# Nanobody variants against the copper binding protein CusF

The target is the copper binding protein CusF from Alphaproteobacteria.

Target sequence: MLRIATLLIFLATPLAAHEPGIGPNGGMRVDASPYRVELVPSGTVVNVYVTMDDESAVDTLTMTGTAILLIGGKPVRAPLAPTTPGVLSADTGVEIPADVKGAIQITGADGKTVQAKF

Starting nanobody sequence: QVQLQESGGGLVQAGGSLRLSCAASERPVSDYVMGWYRQAPGKEREFVATILLLGITLYADSVKGRFTISRDNAKNTVYLQMNSLKPEDTAVYYCAATEIGSPEGPKYWGQGTQVTVSS

All structures and changes in binding described here are computed predictions, not laboratory measurements.

1. L52F+I56N, in the binder's CDR2 (numbered sequentially along the chain), is predicted to be very harmful. In the starting design, Leu52 rests against the target's Ile68, Gln105 and Gln115, while Ile56 lies along the target strand from Gln115 to Lys117. The variant has no reliable pose. A bulky ring at 52 or a polar amide at 56 could each spoil the fit, so the start remains the parent sequence.

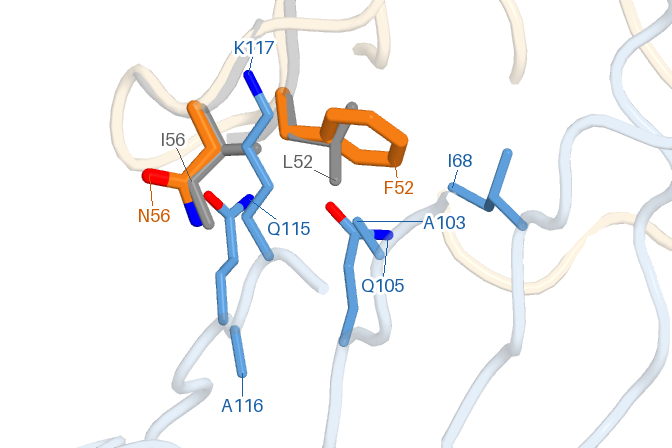
L52F+I56N laid onto the earlier design's pose near target Ile68, Gln105 and Gln115 to Lys117, with old side chains gray, new ones orange and target residues blue. Only one of the repeated predictions is pictured each time, with dashes for its possible hydrogen bonds; the text counts only contacts that most of the models share.

2. T57Q, also in CDR2, is predicted to be harmless but brings no gain, and is not kept. Threonine and glutamine both make a backbone hydrogen bond to the target's Lys117. A bond made by the main chain probably depends little on which of these side chains is attached.

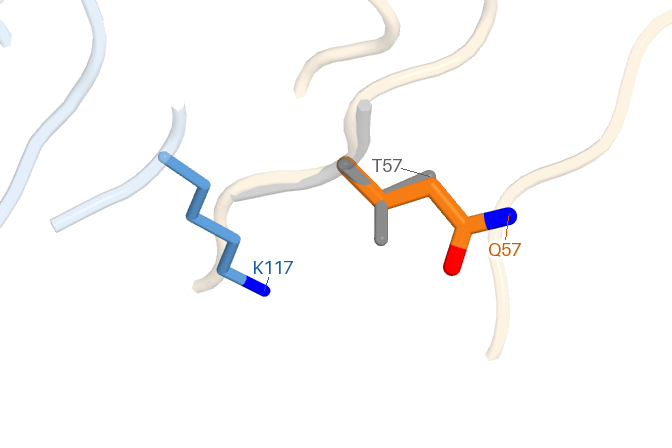
T57Q beside target Lys117.

3. With L54V, the nanobody is less likely to bind, by the model, and the mutation is dropped. Leu54 in CDR2 leans on the target's Gln115 and hydrogen-bonds to it through the backbone, whereas the valine variant cannot be placed with confidence. A shorter nonpolar side chain that branches next to the backbone may fit this spot poorly.

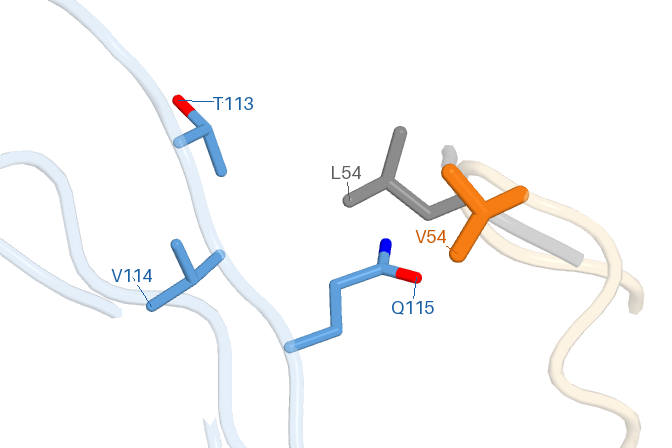
L54V near target Thr113, Val114 and Gln115.

4. T98E, in CDR3, gives a predicted gain and enters the parent sequence. Thr98 sits against the target's Arg77, and Glu98 keeps that contact while adding a salt bridge. Pairing a negative carboxylate with the positive arginine is the likely source of the improvement.

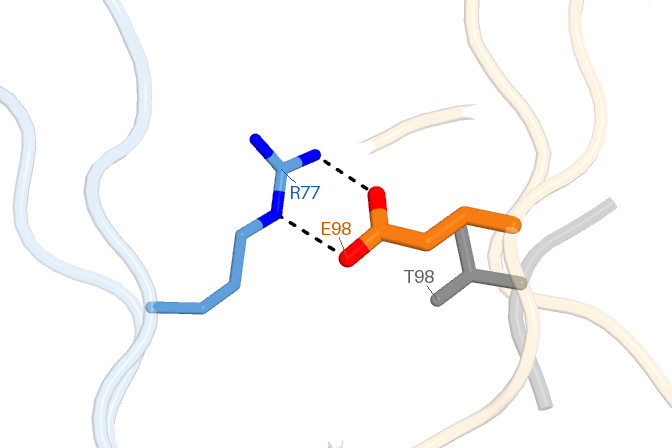
T98E beside target Arg77.

5. I56R+L58N brings a large predicted loss and is rejected. In the parent sequence, Ile56 covers the target's Gln115 to Lys117, and its CDR2 neighbor Leu58 meets the target's Ile68, Gly102 and Lys117. No dependable pose remains once they become charged and polar. Lost hydrophobic packing is a plausible cause, though this variant cannot apportion it between the two.

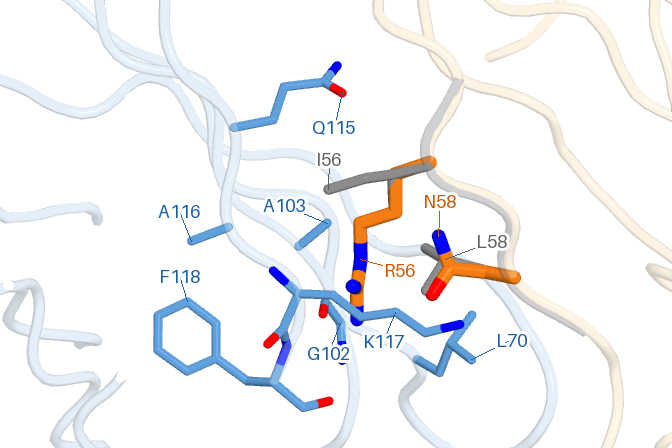
I56R+L58N laid onto the earlier design's pose, near target Leu70, Gly102 and Gln115 to Phe118.

6. L54I+G105Y is predicted to be harmful, leaving the parent sequence unchanged. Leu54 here contacts the target's Val114 and Gln115; Ile54 keeps only Gln115, with a backbone hydrogen bond to it. In CDR3, Gly105 grazes the target's Arg77, while Tyr105 finds no lasting partner. Isoleucine is nonpolar and branched like valine, so the result echoes L54V, but either mutation could be responsible.

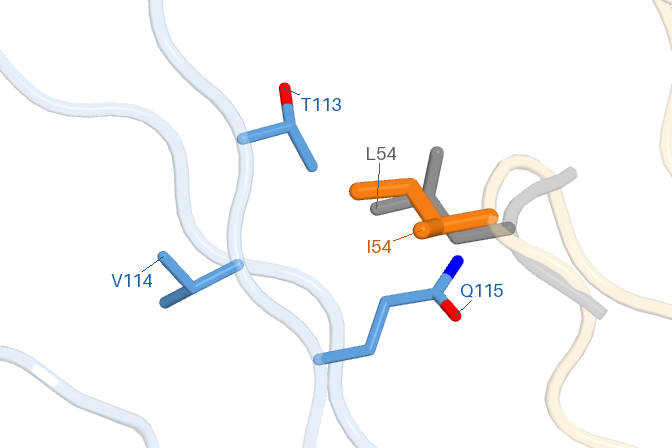
L54I near target Thr113, Val114 and Gln115.

7. L53W+P103Y leaves predicted binding about the same and is not carried forward. Trp53 in CDR2, like leucine, only brushes the target's Gln105 and Gln115. In CDR3, Pro103 scarcely reaches the target's Arg77, whereas Tyr103 lies against its Thr66, Ala78 and Pro79. The contacts do not explain why this added packing brings no benefit.

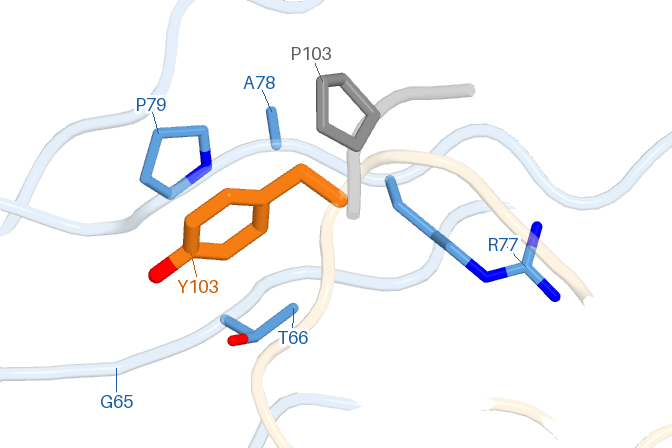
P103Y near target Thr66, Arg77, Ala78 and Pro79.

8. I56R on its own makes the nanobody far less likely to bind, by the model, and is discarded. Isoleucine's packing along the target's Gln115, Ala116 and Lys117 gives way to an uncertain pose, so this mutation is damaging even without L58N. The site appears to prefer a compact hydrophobic group, and arginine may also be repelled by the target's Lys117.

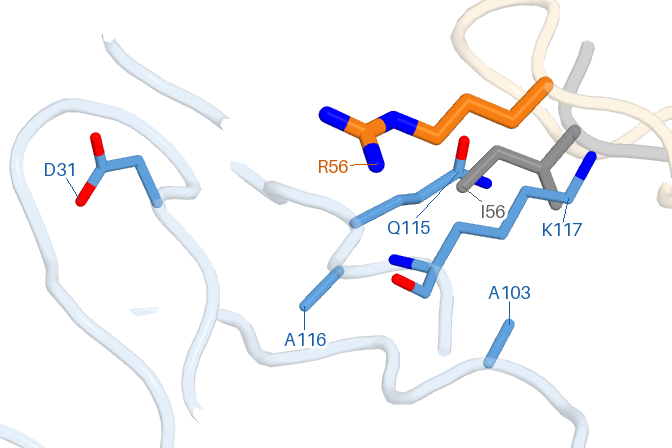
I56R with target Asp31, Ala103 and Gln115 to Lys117.

9. I56V+G101A is predicted to be neutral, and the parent sequence stands. Val56 loses isoleucine's contact with the target's Ala116 but still meets its Gln115 and Lys117, adding a backbone hydrogen bond to Gln115. In CDR3, Ala101 skims the target's Thr66 just as glycine does. Position 56 seems to accept a slightly smaller side chain that stays hydrophobic.

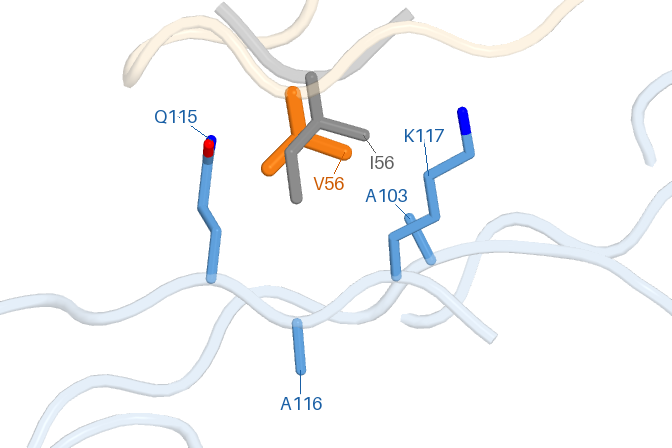
I56V near target Ala103 and Gln115 to Lys117.

10. L53N+P103V produces a large predicted gain, and both mutations join the parent sequence. Where Leu53 makes only glancing contact, Asn53 hydrogen-bonds to the target's Gln115. Val103 trades proline's faint touch on the target's Arg77 for packing against its Ala78 and Pro79. Elsewhere, binder Gly101 gains a backbone hydrogen bond to target Thr66, and binder Leu52 loses contact with target Ile68. An amide facing an amide and a small hydrophobe facing a nonpolar patch are both sensible matches, but their separate contributions are unknown.

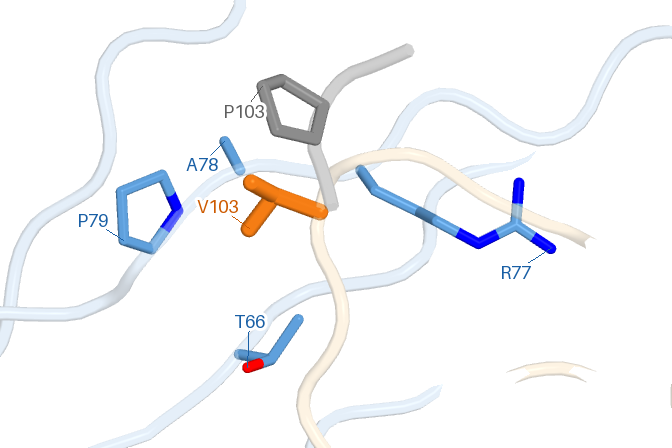
P103V near target Thr66, Arg77, Ala78 and Pro79.

11. For N53Q+V103Y the result is a predicted loss, and neither mutation is kept. Gln53, one methylene longer than asparagine, loses the hydrogen bond to the target's Gln115. Tyr103 retains the target's Ala78 and Pro79 and also reaches its Thr66. Binder Gly101 loses its bond to that threonine, while binder Leu52 regains target Ile68. The extra packing apparently fails to repay the lost hydrogen bonds.

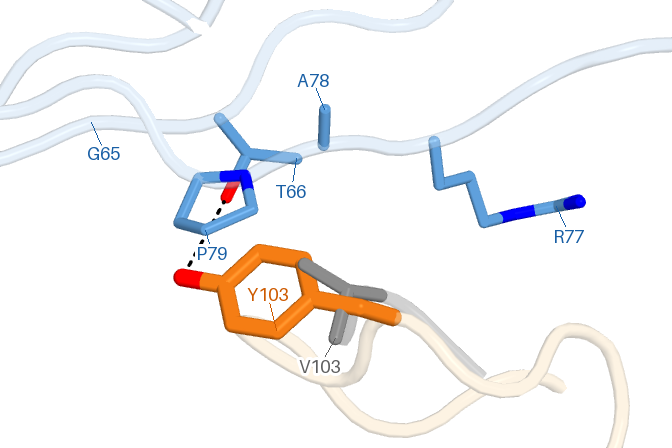
V103Y near target Thr66, Arg77, Ala78 and Pro79.

12. I56R+G101K is predicted to be strongly harmful and is set aside. Arg56 hydrogen-bonds to the backbone of the target's Gln115 and still contacts its Gln115 and Lys117, but no longer Ala116. Lys101 gives up glycine's backbone bond to the target's Thr66 for marginal contacts with its Thr66, Gln105, Thr107 and Thr113. The outcome agrees with I56R alone, so the cost of the lysine is unclear.

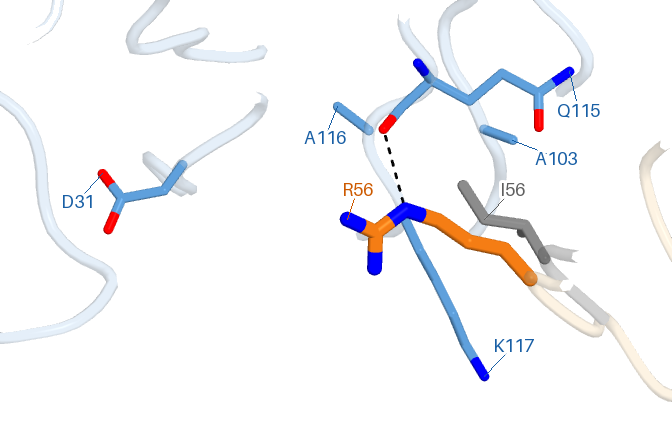
I56R with target Asp31, Ala103 and Gln115 to Lys117.

13. The L52N+G105K variant is much less likely to bind, by the model, and the parent sequence is retained. Leu52 rests on the target's Gln115 and Gly105 lightly touches its Arg77, but the variant settles into no trustworthy pose. Removing nonpolar surface at 52 could be to blame, as could placing a positive charge near the target arginine.

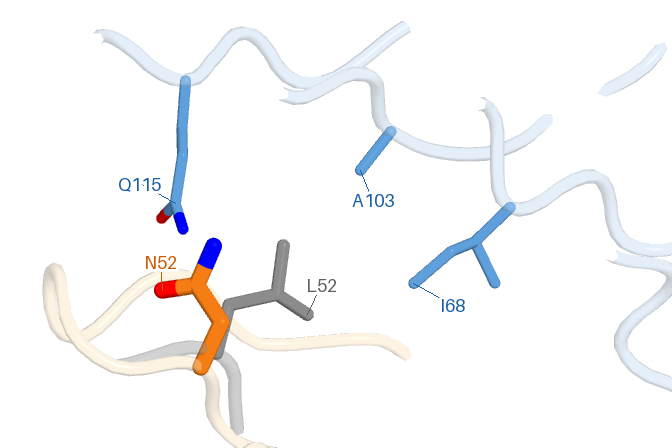
L52N laid onto the earlier design's pose, near target Ile68, Ala103 and Gln115.

14. L54T is predicted to be harmless, with too little change to be adopted. Thr54 preserves leucine's packing and backbone bond with the target's Gln115 and adds a side-chain hydrogen bond to it. Binder Leu58 also picks up target Leu70, and binder Gly101 forms a backbone bond to target Gln105. Threonine is shaped like valine, so its hydroxyl may offset a cost of that branched shape, although the two were tried in different parent sequences.

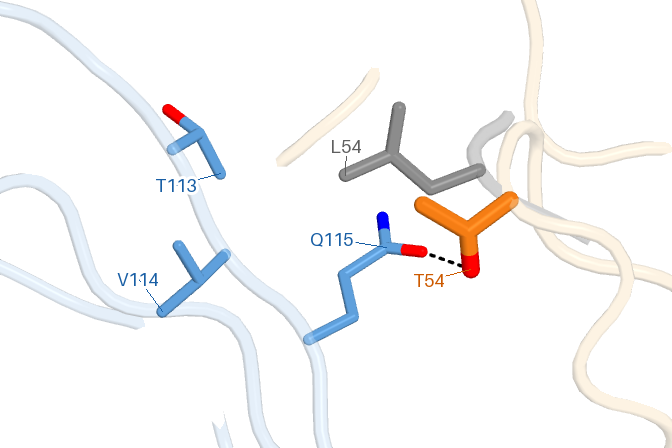
L54T near target Thr113, Val114 and Gln115.

15. S102P, in CDR3, leads to a predicted loss and is dropped. Ser102 makes only faint contact with the target's Thr66 and Arg77, and Pro102 makes none that persists. So small a change in contacts hardly explains the result. Proline may restrict the loop between binder Gly101 and Val103, both of which engage the target.

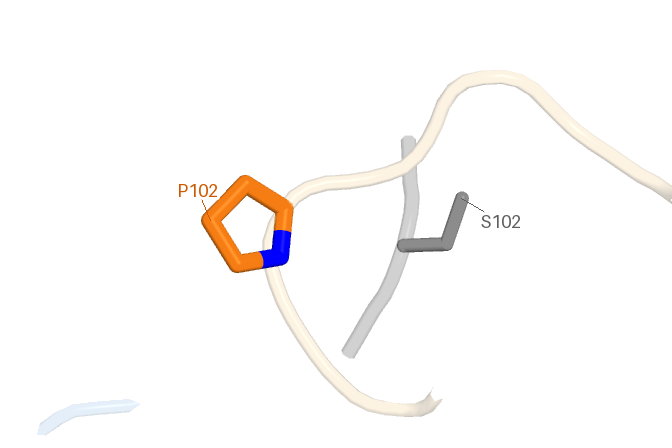
S102P, with the old binder laid onto the new pose and no target residue close enough to be drawn.

16. V33T+L54S is predicted to be helpful, and both mutations are carried forward. In CDR1, Val33 has no stable target contact, and Thr33 just reaches the target's Gln105. Ser54 keeps leucine's packing and backbone bond with the target's Gln115 and adds a hydrogen bond through its hydroxyl. Binder Leu58 gains contact with target Leu70, while binder Glu98 loses its packing against target Arg77 but keeps the salt bridge. Serine may offer threonine's hydrogen bond without the branching, though a contribution from V33T cannot be excluded.

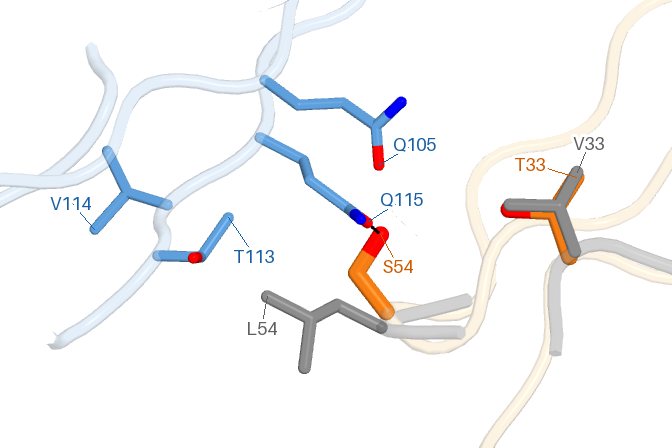
V33T+L54S near target Gln105 and Thr113 to Gln115.

The best design overall is variant 16, which carries V33T+L53N+L54S+T98E+P103V. By the model, it is far more likely to bind than the start, and its interface is predicted with confidence.

Final sequence: QVQLQESGGGLVQAGGSLRLSCAASERPVSDYTMGWYRQAPGKEREFVATILNSGITLYADSVKGRFTISRDNAKNTVYLQMNSLKPEDTAVYYCAAEEIGSVEGPKYWGQGTQVTVSS

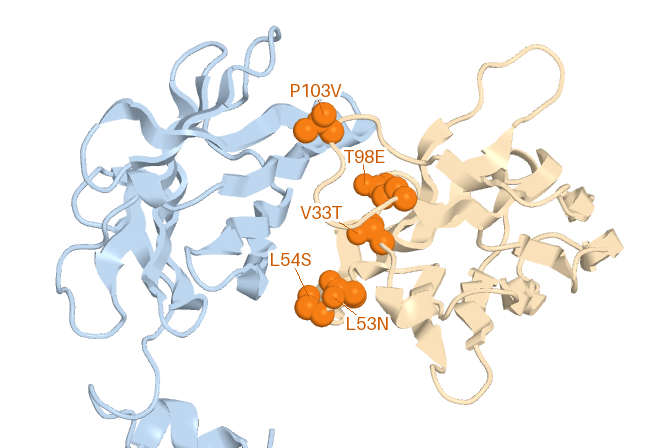
The whole final complex, with the target pale blue, the binder pale orange and the side chains that differ from the start as orange spheres.

The predictions favor a binder whose CDR2 lies along the target strand from Gln115 to Lys117. Aliphatic side chains supply the packing: binder Leu52 against target Gln105 and Gln115, Ile56 (or perhaps valine) along the strand, and Leu58 against target Leu70, Gly102 and Lys117. Framework Phe47 covers the target's Leu70 and Pro75. Short polar residues, Asn53 and Ser54, hydrogen-bond to the target's Gln115, though each was favored only as part of a pair. Binder position 57 bonds through its backbone and accepts threonine or glutamine. In CDR3, the favored arrangement has Glu98 opposite target Arg77, Gly101 bonding to target Thr66, and a compact hydrophobe, Val103, on target Ala78 and Pro79.

Among single mutations, the predictions argue most strongly against arginine at binder position 56, and also against valine at 54 and proline at 102. Paired mutations give less certain warnings about phenylalanine or asparagine at 52, glutamine at 53, isoleucine at 54, asparagine at 56 or 58, and large side chains in place of Gly101 or Gly105. Aromatic bulk at 53 and 103 brings no predicted advantage.